Student: What is the target?

Tutor: A DUF1425 domain-containing protein from Candidatus Accumulibacter, possibly just one domain of it.

Student: Its sequence is MIVLSTLSVAAPASGLISSKVELTTSDDNVQVTDLRAVQSDRLLRVQAELTNFSPYNQQVYYRFRWLDKNGFTVWDDEPWKPMIVYGSQRQIINVSPPSLFATDFRLVLHSSRR

The starting 68-residue minibinder is MRMSRLQREFYRNFRRFFRRYMRRIRRKLRRASRSGGRRSRSRREYREEVEYFEEWYREQMEEFLRAA

The two are predicted to dock like this:
Amino acid sequence: MIVLSTLSVAAPASGLISSKVELTTSDDNVQVTDLRAVQSDRLLRVQAELTNFSPYNQQVYYRFRWLDKNGFTVWDDEPWKPMIVYGSQRQIINVSPPSLFATDFRLVLHSSRR
Amino acid sequence: MRMSRLQREFYRNFRRFFRRYMRRIRRKLRRASRSGGRRSRSRREYREEVEYFEEWYREQMEEFLRAA
């Protein structure tokens, strides 16, 4: 009996954005359209661009998970921050971690349809 | 000025977050002080962490209140 496995698809498009964003709901209207990070002087700085592709204002909630140089969680219970992304607009998030031990991050995004 | 429901929830959650994390890192600072300073994360590193986190928290609260 011969079973041929199908081709495995493993290459994400922009690997940086998709690998760093965690969505808690499926909502196509607000997406992360740019994500930049710089480590300077032991400080990690992160800038994310959220784009609302609908004509209606959208309430979103975001928070960050912070990771150390070994990929272990330094911080994972940061409170949700509310934000409104106006219809057809972009919104910039600028953040730094609460800990000097953080060198990596994951952006956790939740969008409410209502 | 009266804060919205979302602002009140955010503020309360951040205050709880601050208290919990500060307690955790101060406990680690006390432990590092007893051990004579020999470790992967020393007394100096945890002292810096406390000072940084206090400033970080203050900046978060100020930015949030301005943007609301």

Where do they meet?

Tutor: The binder's two helices lie against target loops around Trp75 to Trp80 and Ser96 to Phe101, plus nearby strand residues. All structures and binding changes here come from computer prediction, with nothing measured in a lab.

Student: Binder Gln60, in helix 2, hydrogen-bonds to target Lys81. How would you describe the impact of p.Gln60Tyr?

Tutor: Negative, most likely. Tyrosine rests against target Pro79 and Lys81, but the hydrogen bond goes and helix 1's contacts rearrange, perhaps to accommodate the ring.

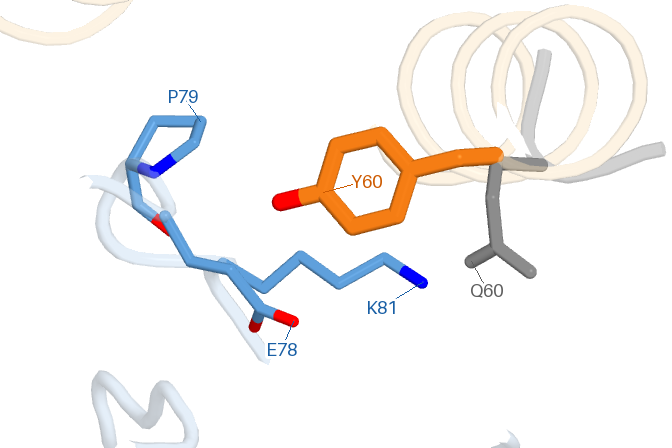
p.Gln60Tyr near target Pro79 and Lys81, with the old side chain gray, the new one orange and target residues blue. The close-ups each come from a single predicted structure, whose polar contacts are dashed; the text goes by what most predictions agree on, which may be fewer bonds.

Student: Glu49, in helix 2, hydrogen-bonds to target Ser99 and the Leu100 backbone, and touches Phe101. What's the predicted effect of p.Glu49Lys?

Tutor: Negative. Lysine finds no lasting partner, and the binder shifts. It cannot accept hydrogen bonds as a carboxylate does, which probably matters at this loop.

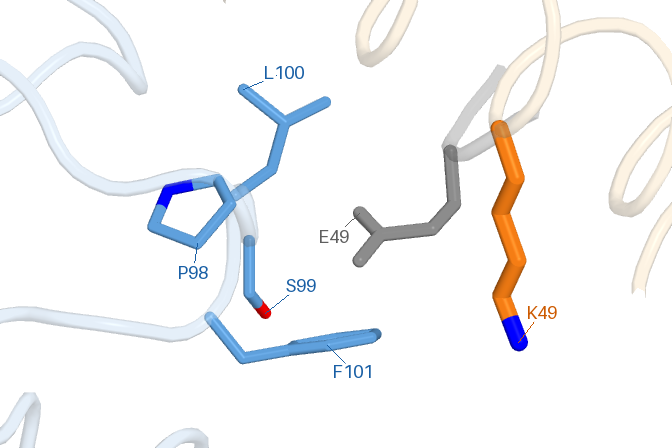
p.Glu49Lys beside target Ser99, Leu100 and Phe101.

Student: Nearby Tyr46 leans on target Phe101. Is binding enhanced by p.Tyr46Phe?

Tutor: No, it is predicted to diminish. The Phe101 contact lapses, so the hydroxyl may help position the ring.

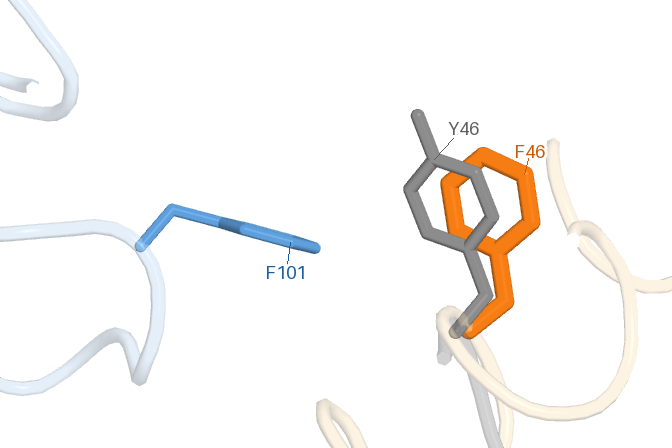
p.Tyr46Phe with target Phe101.

Student: Phe17, in helix 1, touches target Trp75, Asp77, Glu78, Pro79 and Pro98. What's the impact of p.Phe17Tyr with p.Glu49Ala, at that Ser99 partner?

Tutor: Strongly negative, most likely, with no reliable placement of the binder. Alanine cannot make glutamate's hydrogen bonds, though either mutation could be responsible.

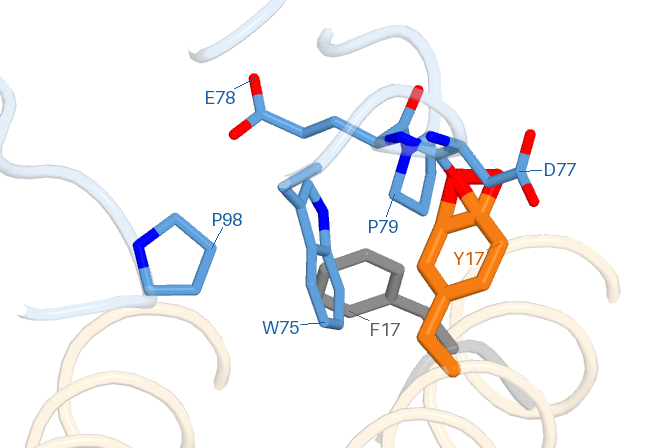
p.Phe17Tyr among target Trp75, Asp77, Pro79 and Pro98.

Student: Asn13 touches target Pro79, and Glu48 forms a salt bridge with target Arg42. Tyr52 covers target Leu43 and Pro98 to Leu100, hydrogen-bonding to the Pro97 backbone. What's the effect of p.Asn13Leu, p.Glu48Asp and p.Tyr52Leu together?

Tutor: Very negative in the prediction, leaving the binding position uncertain. Losing tyrosine's broad ring and hydroxyl is a plausible cause, but it isn't isolated.

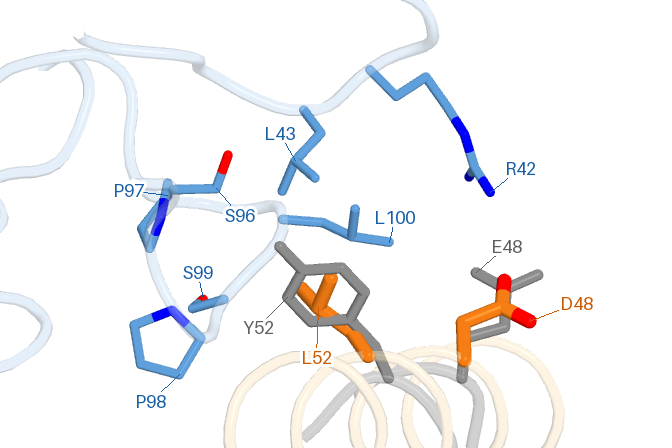
p.Tyr52Leu and p.Glu48Asp near target Arg42, Leu43 and Pro97 to Leu100.

Student: In helix 2, Glu45 touches target Phe101, while Trp56 lies on target Pro97 and Pro98 and hydrogen-bonds to the Ser96 and Pro97 backbone. Do p.Glu45Val and p.Trp56Leu enhance binding?

Tutor: No, predicted binding falls sharply, and no convincing complex emerges. Leucine lacks the indole's flat face and hydrogen-bond donor, though valine, a poor helix former, may contribute.

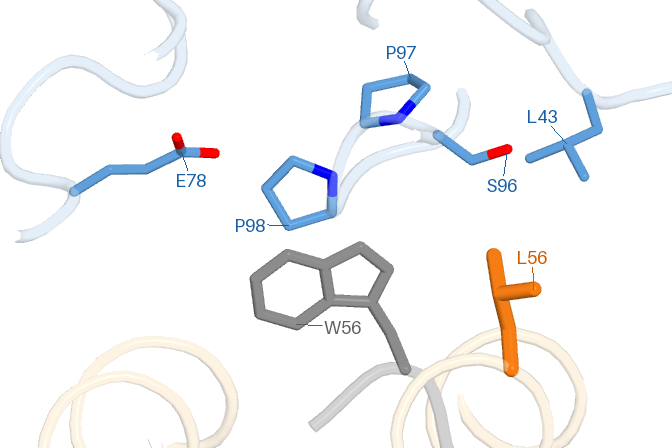
p.Trp56Leu beside target Ser96, Pro97 and Pro98.

Student: How would you describe p.Glu48Tyr, replacing the salt-bridge partner of target Arg42?

Tutor: Negative, most likely. Tyrosine reaches target Leu100, but the bridge disappears, and binder Glu45 and Tyr46 leave Phe101. The charge pair may steady this end of helix 2.

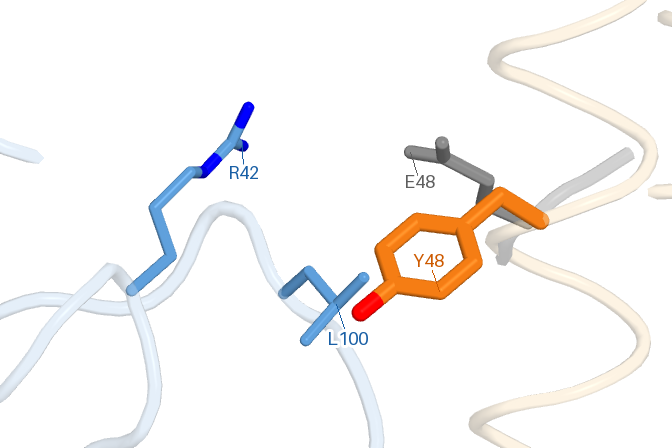
p.Glu48Tyr with target Arg42 and Leu100.

Student: The next step pairs p.Phe17Ala, removing the ring by target Trp75, Pro79 and Pro98, with p.Ala68Val, at the tail, which has no stable target contact. The effect?

Tutor: Positive, as modelled, so this becomes the current lead. Ala17 touches only target Trp75 and Asp77, and Val68 stays uninvolved. Binder Phe10 gains Pro79, while Phe14 and Gln60 lose Lys81. Less bulk might let the helices settle better, though neither mutation is tested alone.

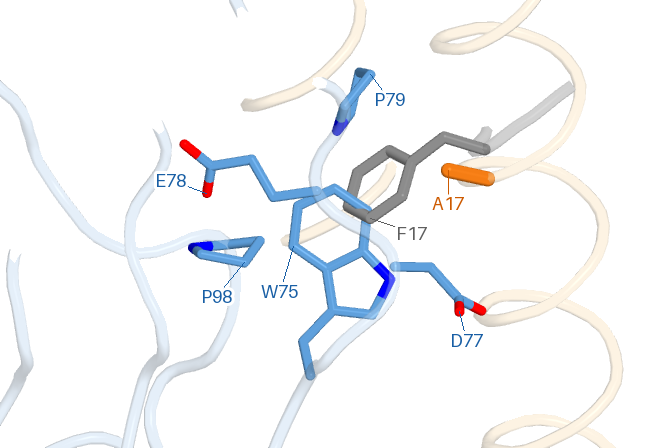
p.Phe17Ala near target Trp75, Asp77, Pro79 and Pro98.

Student: Phe14, in helix 1, rests on target Pro79, and Glu45 on target Phe101. Is binding enhanced by p.Phe14Val with p.Glu45Leu?

Tutor: No, it is expected to be greatly diminished. Both replacements keep those partners, so the contacts don't explain the drop.

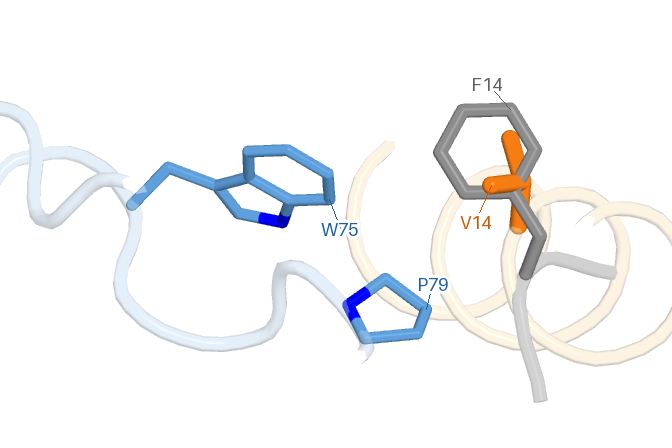
p.Phe14Val with target Trp75 and Pro79.

Student: Asn13, Tyr46 and Phe53 touch target Pro79, Phe101 and Pro98, respectively. What's the impact of p.Asn13Tyr, p.Tyr46Phe and p.Phe53Trp?

Tutor: Strongly negative, most likely, without a trustworthy docking arrangement. p.Tyr46Phe was already unfavorable alone, and the two larger side chains may add crowding.

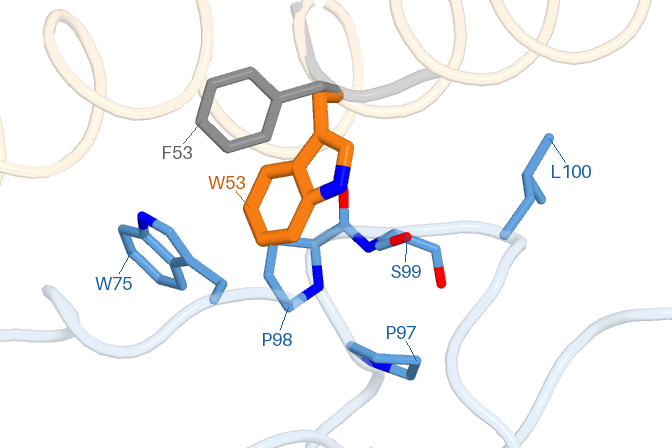
p.Phe53Trp, laid onto the earlier design's pose, near target Trp75 and Pro98.

Student: Phe53 sits on target Pro98, and Trp56 now touches target Trp75 as well as the Ser96 to Pro98 stretch. What's the effect of p.Phe53Trp with p.Trp56Tyr?

Tutor: Negative, by prediction. Trp53 adds Trp75 and a hydrogen bond to the Pro98 backbone, but Tyr56 loses Trp75 and the Pro97 backbone bond. Those losses may outweigh the gains.

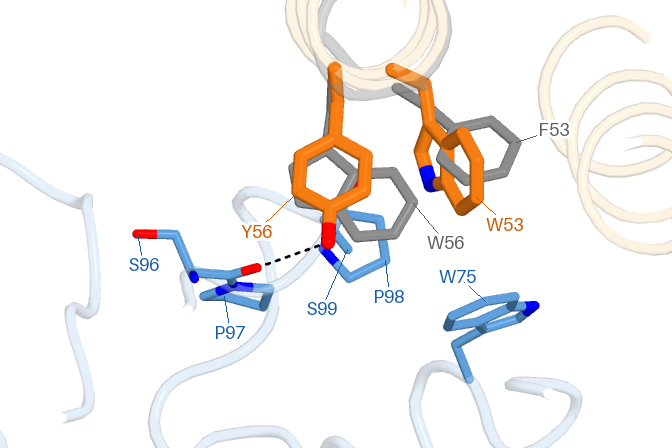
p.Trp56Tyr and p.Phe53Trp by target Trp75 and Ser96 to Ser99.

Student: Tyr21, in helix 1, lies against target Trp75. Does p.Tyr21Phe enhance binding?

Tutor: No, modelled binding is diminished. The ring still meets Trp75, so the contacts leave this unexplained, although the hydroxyl evidently matters to the prediction.

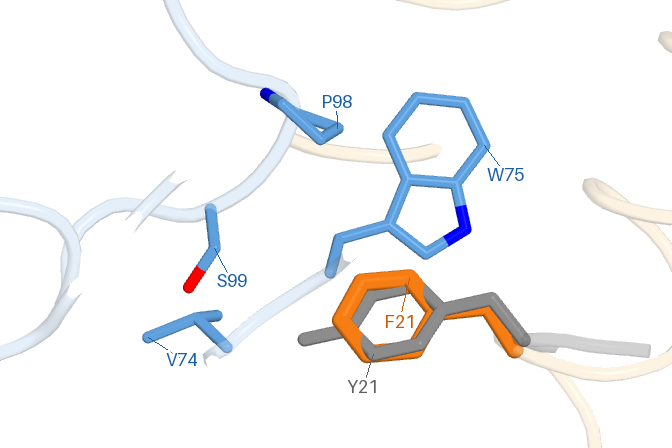
p.Tyr21Phe near target Val74, Trp75 and Pro98.

Student: How would you describe p.Glu45Trp, at the contact with target Phe101, combined with p.Trp56Tyr, over target Trp75 and Ser96 to Pro98?

Tutor: Strongly negative, most likely. Trp45 keeps Phe101 and Tyr56 keeps the prolines, but Trp75 and both backbone bonds at position 56 are lost, and binder Phe10 leaves target Pro82. Removing the indole looks costly again, though it is never the only change.

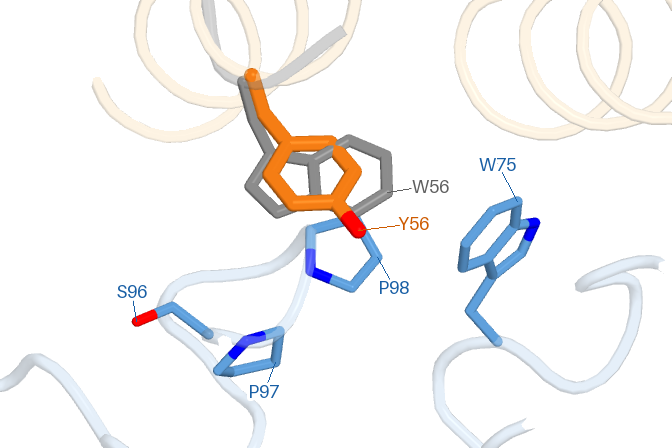
p.Trp56Tyr with target Trp75, Ser96, Pro97 and Pro98.

Student: Leu6, early in helix 1, touches target Pro82. The effect of p.Leu6Ala?

Tutor: Positive, in the prediction, and this is now the current lead. Alanine keeps Pro82 and also meets target Tyr61. A small, helix-friendly residue may allow a closer approach.

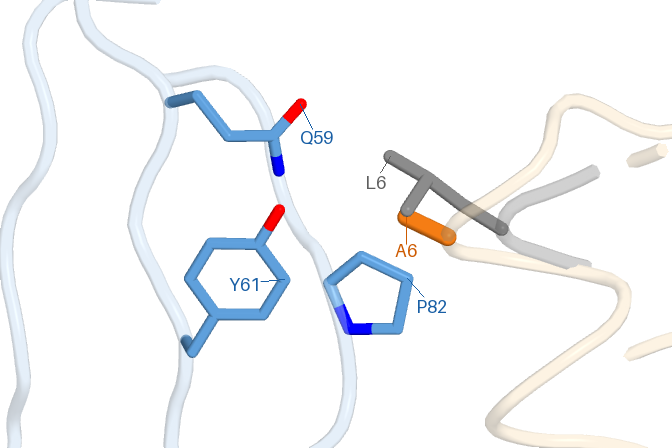
p.Leu6Ala near target Tyr61 and Pro82.

Student: Is binding enhanced by p.Asn13Arg, at the helix 1 contact with target Pro79?

Tutor: No, the prediction is much poorer, with no dependable binding position. A long, positive side chain may fit badly beside the proline, with target Lys81 nearby.

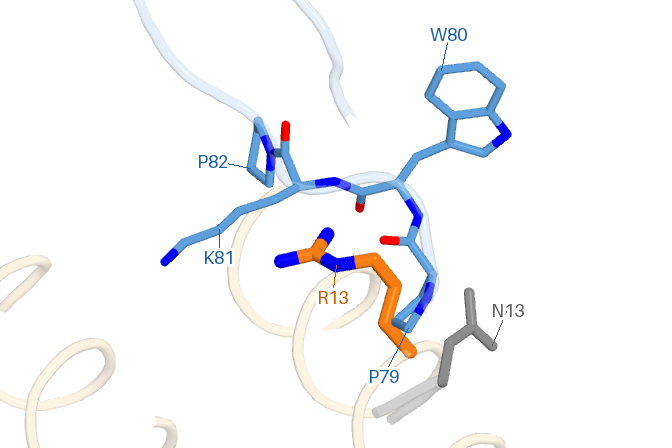
p.Asn13Arg, laid onto the earlier design's pose, near target Pro79 to Pro82.

Student: Phe10 spans target Pro79 to Pro82, Asn13 touches Pro79, and Phe53 touches Pro98. What's the impact of p.Phe10Tyr, p.Asn13Ile and p.Phe53Leu?

Tutor: Positive, most likely, making this the current lead. All three keep their partners. Binder Phe18 gains target Trp75 as Ala17 loses it, and Tyr21 gains Pro98, including a backbone hydrogen bond. The smaller Leu53 might make room for Tyr21, but no single mutation can take the credit.

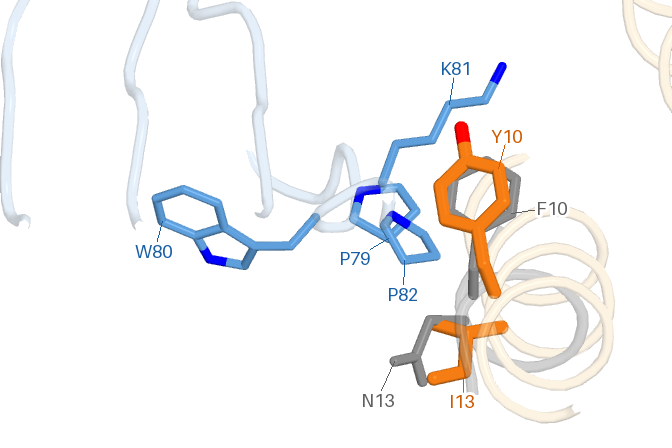
p.Phe10Tyr and p.Asn13Ile along target Pro79 to Pro82.

Student: Which design is best overall?

Tutor: That one, carrying p.Leu6Ala, p.Phe10Tyr, p.Asn13Ile, p.Phe17Ala, p.Phe53Leu and p.Ala68Val. It is predicted to bind far better than the start, with a confidently modelled interface.

Its sequence is MRMSRAQREYYRIFRRAFRRYMRRIRRKLRRASRSGGRRSRSRREYREEVEYLEEWYREQMEEFLRAV

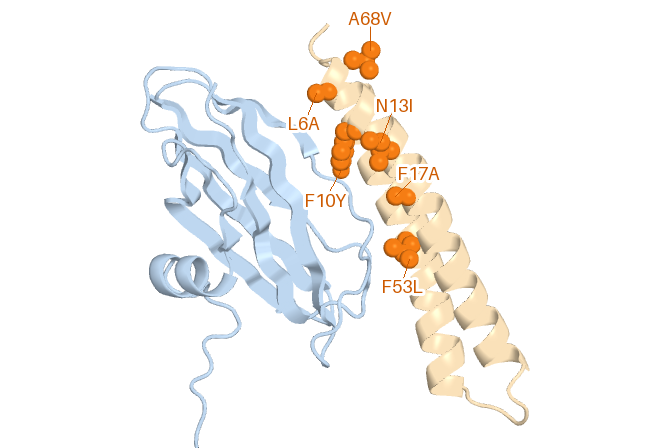
The whole final complex, with the target pale blue, the binder pale orange and side chains that differ from the start as orange spheres.

Student: What does this target want from a binder?

Tutor: The predictions favor aromatic side chains that both cover the target's Pro97 and Pro98 loop and hydrogen-bond to its backbone: binder Tyr21, Tyr52 and Trp56. They favor Glu49 for target Ser99 and Leu100, Glu48 for target Arg42, and Tyr46 against target Phe101.

Along helix 1, the best design sets Tyr10, Ile13 and Phe14 against target Pro79, with Phe14 and Phe18 on Trp75. Alanine is favored at binder position 6, and smaller residues at 17 and 53 appear in improved combinations.

The predictions argue against arginine at 13, tyrosine at 60, giving up the acids at 48 and 49, and removing the hydroxyls at 21 and 46. Replacing Glu45, Tyr52 or Trp56 also looks risky, although that evidence comes only from combined mutations.